A nanobody against a lumazine-binding protein

The surface this nanobody covers, on a lumazine-binding protein from Pseudomonadota, is built from strands, a helix and adjoining loops, and mixes hydrophobic side chains with charged ones. All structures and binding outcomes here are computed predictions, and none comes from an experiment.

Target sequence: MEAERQAIEAVVRDYVEGMVRADATLLRGAFHPDSRIVGHFGPDLQWISPEAFIAGLQAKGPVVAEGEAPVWRLESLDLTGDTALAKVTDVYAGLDFTDYLSLLKIDGRWRIVHKLFHLHG

Starting nanobody: EVQLVESGGGLVQPGGSLRLSCAASGFIFRLYAMSWVRQAPGKGLEWIGRIEFKGGTSYNPSLKSLVTISRDNSKNTLYLQMNSLRAEDTATYYCAKPNFFEALPDGDLDALAYWGQGTTVTVSS

The two are predicted to dock like this:
């Protein structure tokens, strides 16, 4: 149970680090390729694949300085067998988000299978 | 609500120059790539170019020598500078905005989610 929580938190860390640094390797490791990233970014409905997410982030480039730690917190983790729900708060480009992540353990690896996000105003 | 309002169009002589503006509101302008597109009378849409949120630009190769795209994030304004204008540059000029995480291949108009009403440029003697 503690090992599973640590593994899930490592995947969430890879997601946040990958996002703020526009790091495709970390993001591909964190997300299942068939997952979706869903939410409203202001007026924009987003319903995109991890590859589209990665491409959009890479077009913008890193939003933190080299060596700068991203601001994020795992608010809660509900773990049941090979499934988990994680609530994460994070900062991207000076904007505050709450993420609801669904994770599944597939072939011994935890992967994000869905991200539902809210941009705080 | 997203608003994109182009201005600066009008009548210009061949060989002349014109700067178009696009005033943006209802979204976080500084974080978006922005595009210019034009439509000549009776023709299809033609992608002019794009400026990334950090300032890098990409242009339609056939228009690259005629146009410069710039932005002023403090004024939420996108600009199109056009030089050495010709009669075939007569068109309605639009600014356009993608969804935030949309990938933006050069020339791709399908990724442009919001468009202004356009401003008309007429190049005539």
């Amino acid at each position: 149970m503690e090992a599973e929580r640590q593994a899930i938190e490592a995947v969430v860390r890879d997601y946040v680090e990958g996002m703020v640094r526009a790091d495709a390797t970390l993001l591909r490791g964190a997300f299942h390729p068939d997952s979706r990233i869903v939410g409203h970014f202001g007026p924009d409905l987003q319903w995109i694949s991890p590859e589209a997410f990665i491409a959009g982030l890479q077009a913008k480039g890193p939003v933190v300085a080299e060596g700068e730690a991203p601001v994020w917190r795992l608010e809660s983790l509900d773990l049941t067998g090979d499934t988990a729900l994680a609530k994460v708060t994070d900062v991207y480009a000076g904007l505050d988000f709450t993420d609801y992540l669904s994770l599944l353990k597939i072939d011994g690896r935890w992967r994000i299978v869905h991200k539902l996000f809210h941009l705080h105003g | 609500e997203v608003q994109l309002v182009e201005s600066g169009g009008g009548l210009v002589q061949p060989g002349g120059s014109l700067r178009l503006s696009c005033a943006a509101s209802g979204f976080i302008f500084r974080l978006y790539a922005m595009s210019w597109v034009r439509q000549a009378p009776g023709k299809g849409l033609e992608w002019i170019g794009r400026i990334e949120f950090k300032g890098g630009t990409s242009y339609n190769p056939s228009l690259k020598s005629l146009v410069t795209i710039s932005r002023d994030n403090s004024k939420n304004t996108l600009y199109l500078q056009m030089n050495s204008l010709r009669a075939e540059d007569t068109a309605t000029y639009y600014c356009a905005k993608p969804n935030f995480f949309e990938a933006l291949p050069d020339g791709d108009l399908d990724a442009l989610a919001y468009w202004g009403q356009g401003t008309t440029v007429t190049v005539s003697s």

Numbering is sequential along each chain, not an antibody scheme. The target's strands supply Phe41, Asp44, Gln46, Tyr92 and Leu95, its helix Leu57 and Lys60, and its loops Pro43, Pro62 and Ala93. Every substitution is made in the binder, starting from the incumbent, the best design so far.

Q: What does p.Phe100Pro do in CDR3?

A: Computed binding is essentially unchanged, and the incumbent stays. Phe100 rests against target Phe41, Lys60 and Tyr92, with backbone hydrogen bonds to Asp44 and Lys60. Proline gives up those bonds and lies against target Phe41, Asp44 and Gln46, while binder Leu31 and Phe101 also reach Phe41. The changes may offset each other.

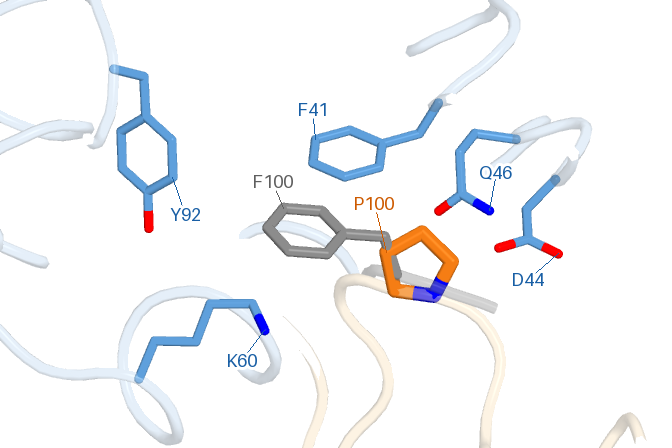
The p.Phe100Pro site, with the old side chain gray, the new one orange, and target Phe41, Asp44, Gln46, Lys60 and Tyr92 blue. Here and below, any dashes link polar atoms that lie close in one sampled model; a bond that most other predictions lack is treated as absent in the text.

Q: How does p.Leu31Pro + p.Ala103Asp fare?

A: It brings a large predicted loss. In CDR1, Leu31 touches target Ala93 and Leu95 and bonds through its backbone to Lys60; in CDR3, Ala103 grazes target Ala55. The new design cannot be placed reliably, so contacts cannot explain the loss or assign it to either substitution.

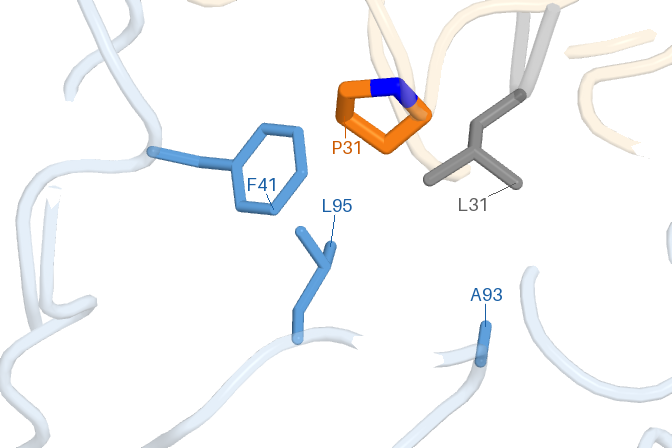
Binder p.Leu31Pro beside target Phe41, Ala93 and Leu95.

Q: What about p.Leu31Ile?

A: Computed binding goes up, and this becomes the incumbent. Isoleucine keeps target Leu95 and exchanges Ala93 for Phe41, although the backbone bond to Lys60 goes. Branching nearer the backbone may suit this hydrophobic patch.

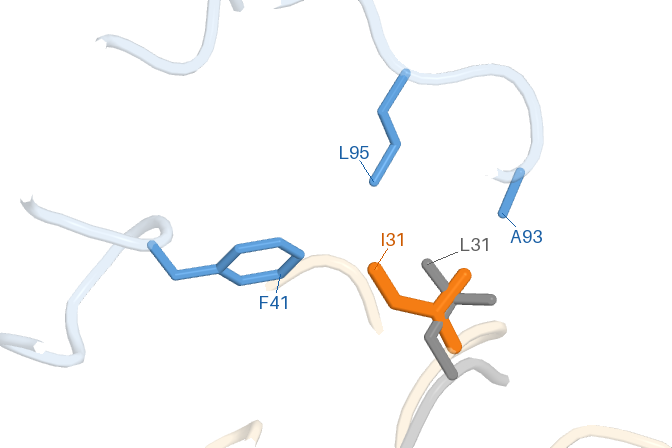
Binder p.Leu31Ile beside target Phe41, Ala93 and Leu95.

Q: What follows from p.Ile28Trp + p.Asn99Lys?

A: The design is expected to be a weaker binder. In CDR1, Trp28 extends beyond isoleucine's contact with target Leu95 to Gly42 and Leu119. In CDR3, Lys99 sits against target Asp44 as asparagine does, forming no salt bridge. These contacts leave the loss unexplained.

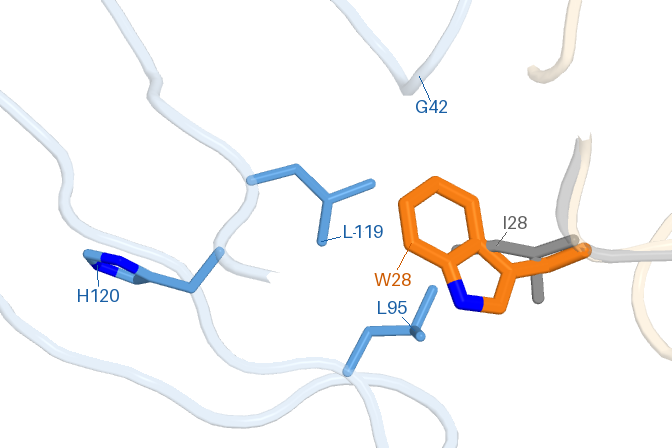
Binder p.Ile28Trp with target Gly42, Leu95, Leu119 and His120.

Q: And p.Asn99Gln + p.Phe101His, both in CDR3?

A: Computed binding goes down. Gln99 only brushes target Asp44 and Leu45. Phe101 lies against target Gln46, Ile48, Phe53 and Leu57, whereas histidine meets Phe41 and hydrogen-bonds to Lys60. Binder Phe100 also loses its backbone bonds to the target. Reduced hydrophobic cover may contribute, but neither substitution is tested alone.

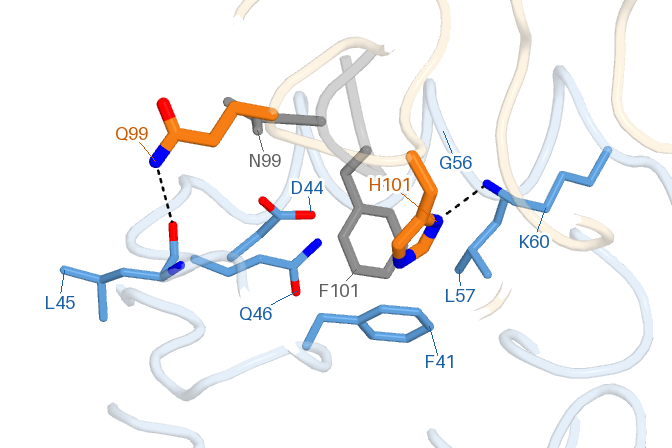
Binder p.Asn99Gln + p.Phe101His among target residues including Phe41, Asp44, Leu57 and Lys60.

Q: What happens with p.Phe100Pro + p.Ala111Gly?

A: The pair gives a predicted gain, and both are carried forward. Proline again lies against target Phe41, Asp44 and Gln46, this time keeping the backbone bond to Lys60. Binder Ile31 and Phe101 also engage that lysine, while Phe101 leaves target Gln46 and Ile48. CDR3 position 111 has no lasting contact before or after. Since proline alone was neutral earlier, the difference could come from glycine's flexibility, the presence of Ile31, or both.

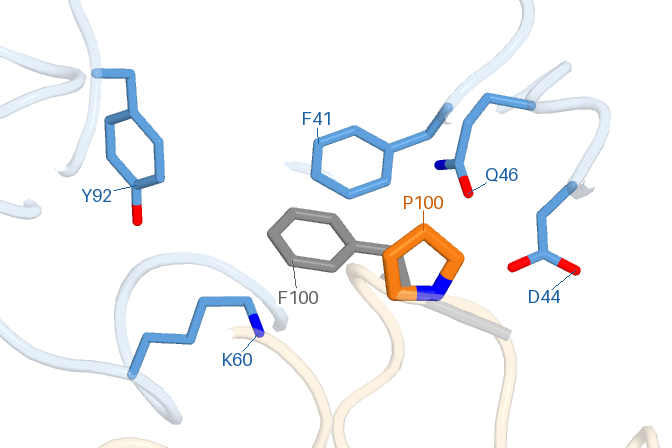
Binder p.Phe100Pro with target Phe41, Asp44, Gln46, Lys60 and Tyr92.

Q: Where does p.Arg30Glu + p.Tyr114Lys lead?

A: It leads to a large predicted loss. Arg30 in CDR1 hydrogen-bonds to the backbone of target Ala93, a bond that a glutamate side chain cannot donate, and binder Ile31 also loses target Leu95. CDR3 position 114 makes no stable contact here as either residue. That points toward position 30 without isolating it.

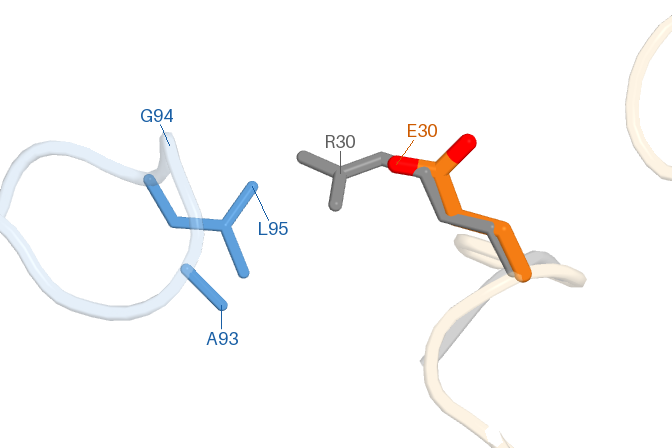
Binder p.Arg30Glu near target Ala93, Gly94 and Leu95.

Q: How does p.Tyr32Lys + p.Lys97His compare?

A: It is expected to be a much weaker binder. Tyr32 in CDR1 touches target Phe41 and hydrogen-bonds to Asp44, with which Lys97 in CDR3 forms a salt bridge. The new arrangement is too uncertain to read, but replacing both partners of that aspartate is a plausible cause.

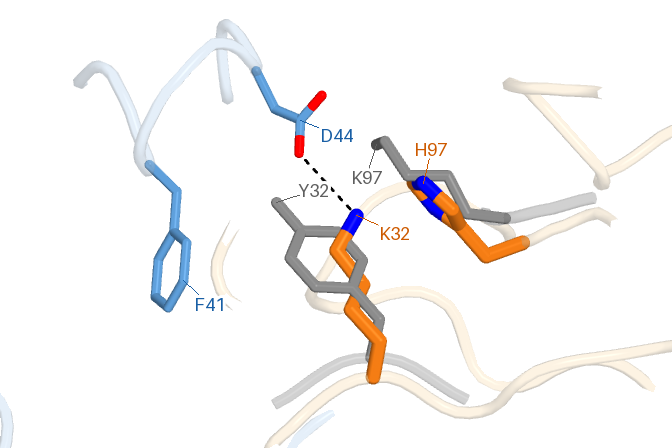
Binder p.Tyr32Lys + p.Lys97His with target Phe41 and Asp44.

Q: What comes of p.Glu52Asp + p.Phe101Trp?

A: The result is a predicted loss. In CDR2, the shorter Asp52 gives up a faint contact with target Ala59. Trp101 keeps phenylalanine's target partners, Phe41, Leu57, Lys60 and Tyr92, and adds Gln46, Ile48, Phe53 and Gly56. Broader contact is thus no guarantee of improvement, and either substitution could be responsible.

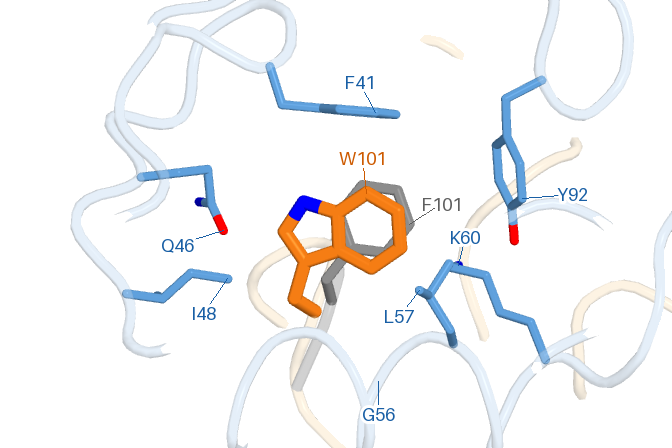
Binder p.Phe101Trp among target residues including Phe41, Ile48, Leu57, Lys60 and Tyr92.

Q: What does p.Phe101Pro do alone?

A: Computed binding goes down sharply. Proline retains only target Phe41, losing Leu57, Lys60 and Tyr92, and binder Pro100 slips off Phe41. The aromatic ring probably spans strands and helix in a way that a short, rigid proline cannot.

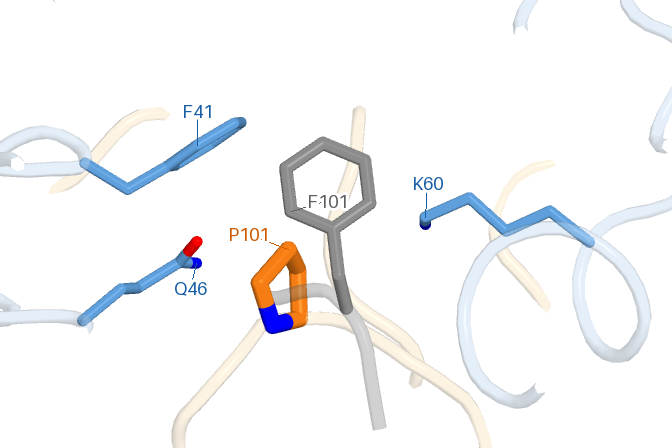
Binder p.Phe101Pro, with the old binder laid onto the new pose, beside target Phe41, Gln46 and Lys60.

Q: And p.Tyr32Trp + p.Tyr114Trp?

A: A far weaker binder is expected. No dependable placement emerges, so the new contacts are unknown. Tryptophan is bulkier and lacks tyrosine's hydroxyl, which could upset the bond from position 32 to target Asp44. Binder Tyr114 has no stable contact to lose, but its replacement may still matter.

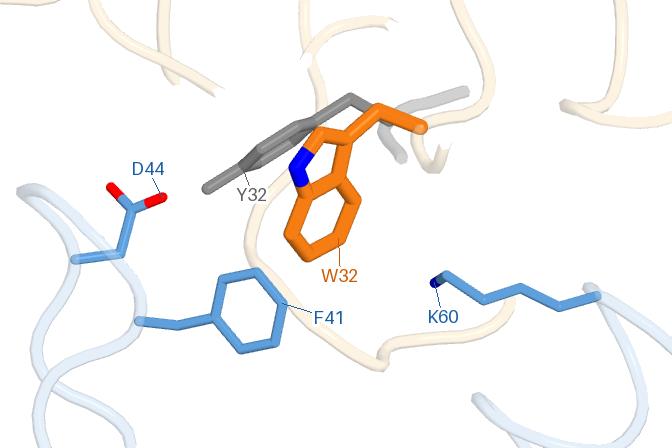
Binder p.Tyr32Trp near target Phe41, Asp44 and Lys60.

Q: What is the effect of p.Ile31Gln?

A: The predicted loss is large. Ile31 sits against target Phe41 and Leu95, its backbone bonded to Lys60; with glutamine, the complex cannot be modelled with any certainty. A polar amide presumably suits this greasy patch poorly.

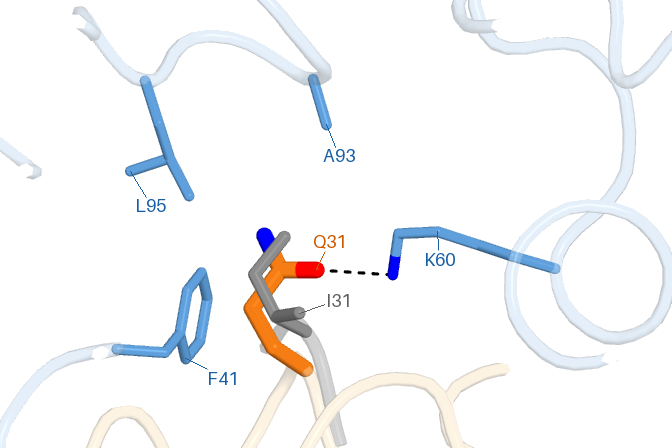
Binder p.Ile31Gln with target Phe41, Lys60, Ala93 and Leu95.

Q: How does p.Ile28Val + p.Ala113Asn fare?

A: It is expected to be a stronger binder and becomes the incumbent. The smaller Val28 only skims target Leu95, while Asn113 in CDR3 hydrogen-bonds to target Asp44, where alanine has no lasting contact. The new bond is a reasonable explanation, though valine's share is unknown.

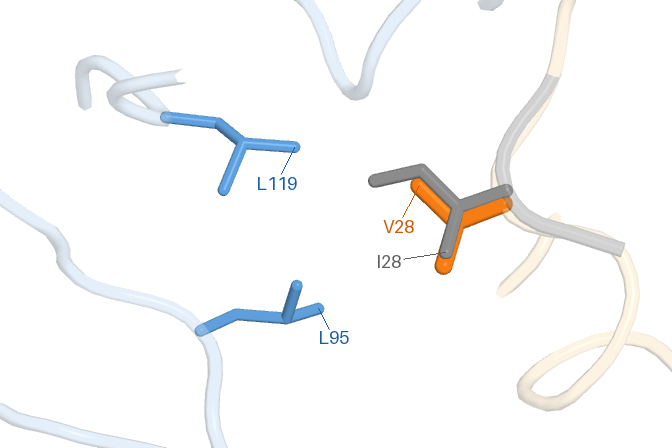
Binder p.Ile28Val beside target Leu95 and Leu119.

Q: What about p.Ile31Leu + p.Asn99Arg?

A: Computed binding goes down steeply. Leu31 keeps isoleucine's contacts and adds target Ala93. Asn99 by now hydrogen-bonds to target Gln46, whereas arginine merely grazes Asp44, Leu45 and Gln46, and binder Phe101 loses target Tyr92. Leucine already trailed isoleucine, so both substitutions may contribute.

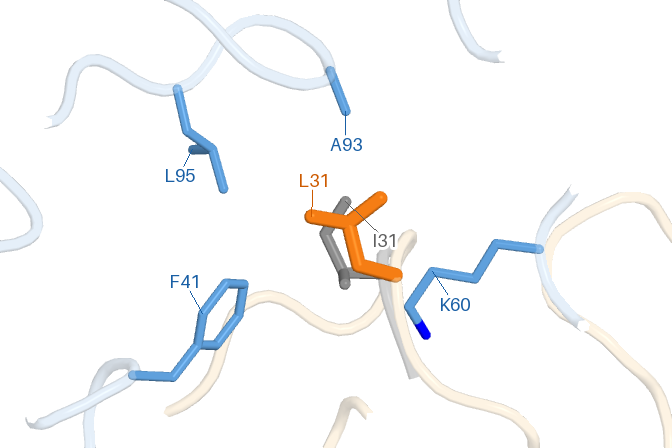
Binder p.Ile31Leu with target Phe41, Lys60, Ala93 and Leu95.

Q: What happens with p.Phe27Leu + p.Lys54Glu?

A: There is a large predicted loss. CDR1 position 27 touches target Pro43 either way. In CDR2, Lys54 lies against target Gly61 and hydrogen-bonds to the Pro62 backbone; glutamate loses both and scarcely reaches Lys60. The missing donor may matter, although the smaller side chain at 27 cannot be excluded.

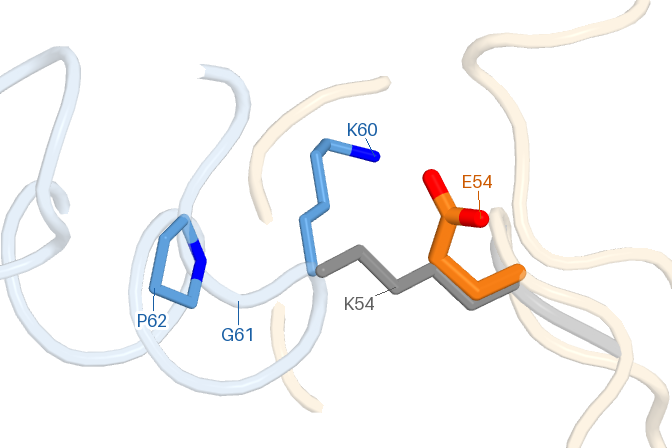
Binder p.Lys54Glu near target Lys60, Gly61 and Pro62.

The best design overall carries p.Ile28Val + p.Leu31Ile + p.Phe100Pro + p.Ala111Gly + p.Ala113Asn and is expected to be a much stronger binder than the start.

Final sequence: EVQLVESGGGLVQPGGSLRLSCAASGFVFRIYAMSWVRQAPGKGLEWIGRIEFKGGTSYNPSLKSLVTISRDNSKNTLYLQMNSLRAEDTATYYCAKPNPFEALPDGDLDGLNYWGQGTTVTVSS

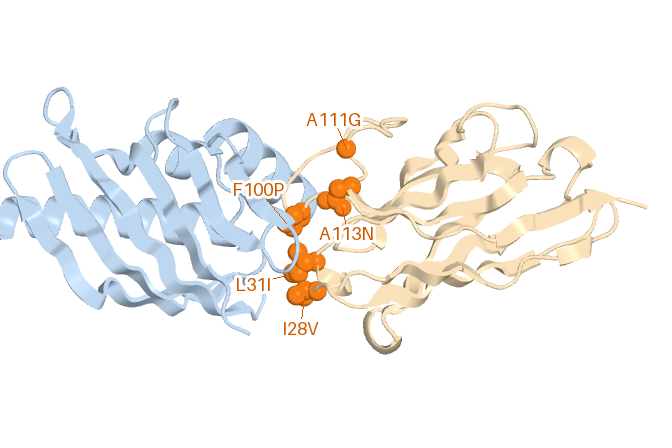
The whole final complex, with the target pale blue, the binder pale orange and side chains that differ from the start as orange spheres.

The predictions favor a hydrophobic centre of well-fitting side chains: isoleucine at binder position 31 against target Phe41 and Leu95, and phenylalanine at 101 against target Phe41, Leu57, Lys60 and Tyr92. Single substitutions support both choices. Binder Pro100 is favored in company with Ile31 and Gly111, where the backbones of 31 and 100 hold target Lys60.

Around that centre, on evidence from paired substitutions, they favor hydrogen-bond donors: binder Tyr32, Lys97 and Asn113 for target Asp44, Asn99 for target Gln46, and Arg30 and Lys54 for the target backbone at Ala93 and Pro62. They disfavor glutamine at 31 and proline at 101 and, less certainly, acids at 30 or 54, longer side chains at 99, other rings at 101 and replacement of Tyr32. Extra bulk that simply touches more of the target brings no predicted gain in these designs.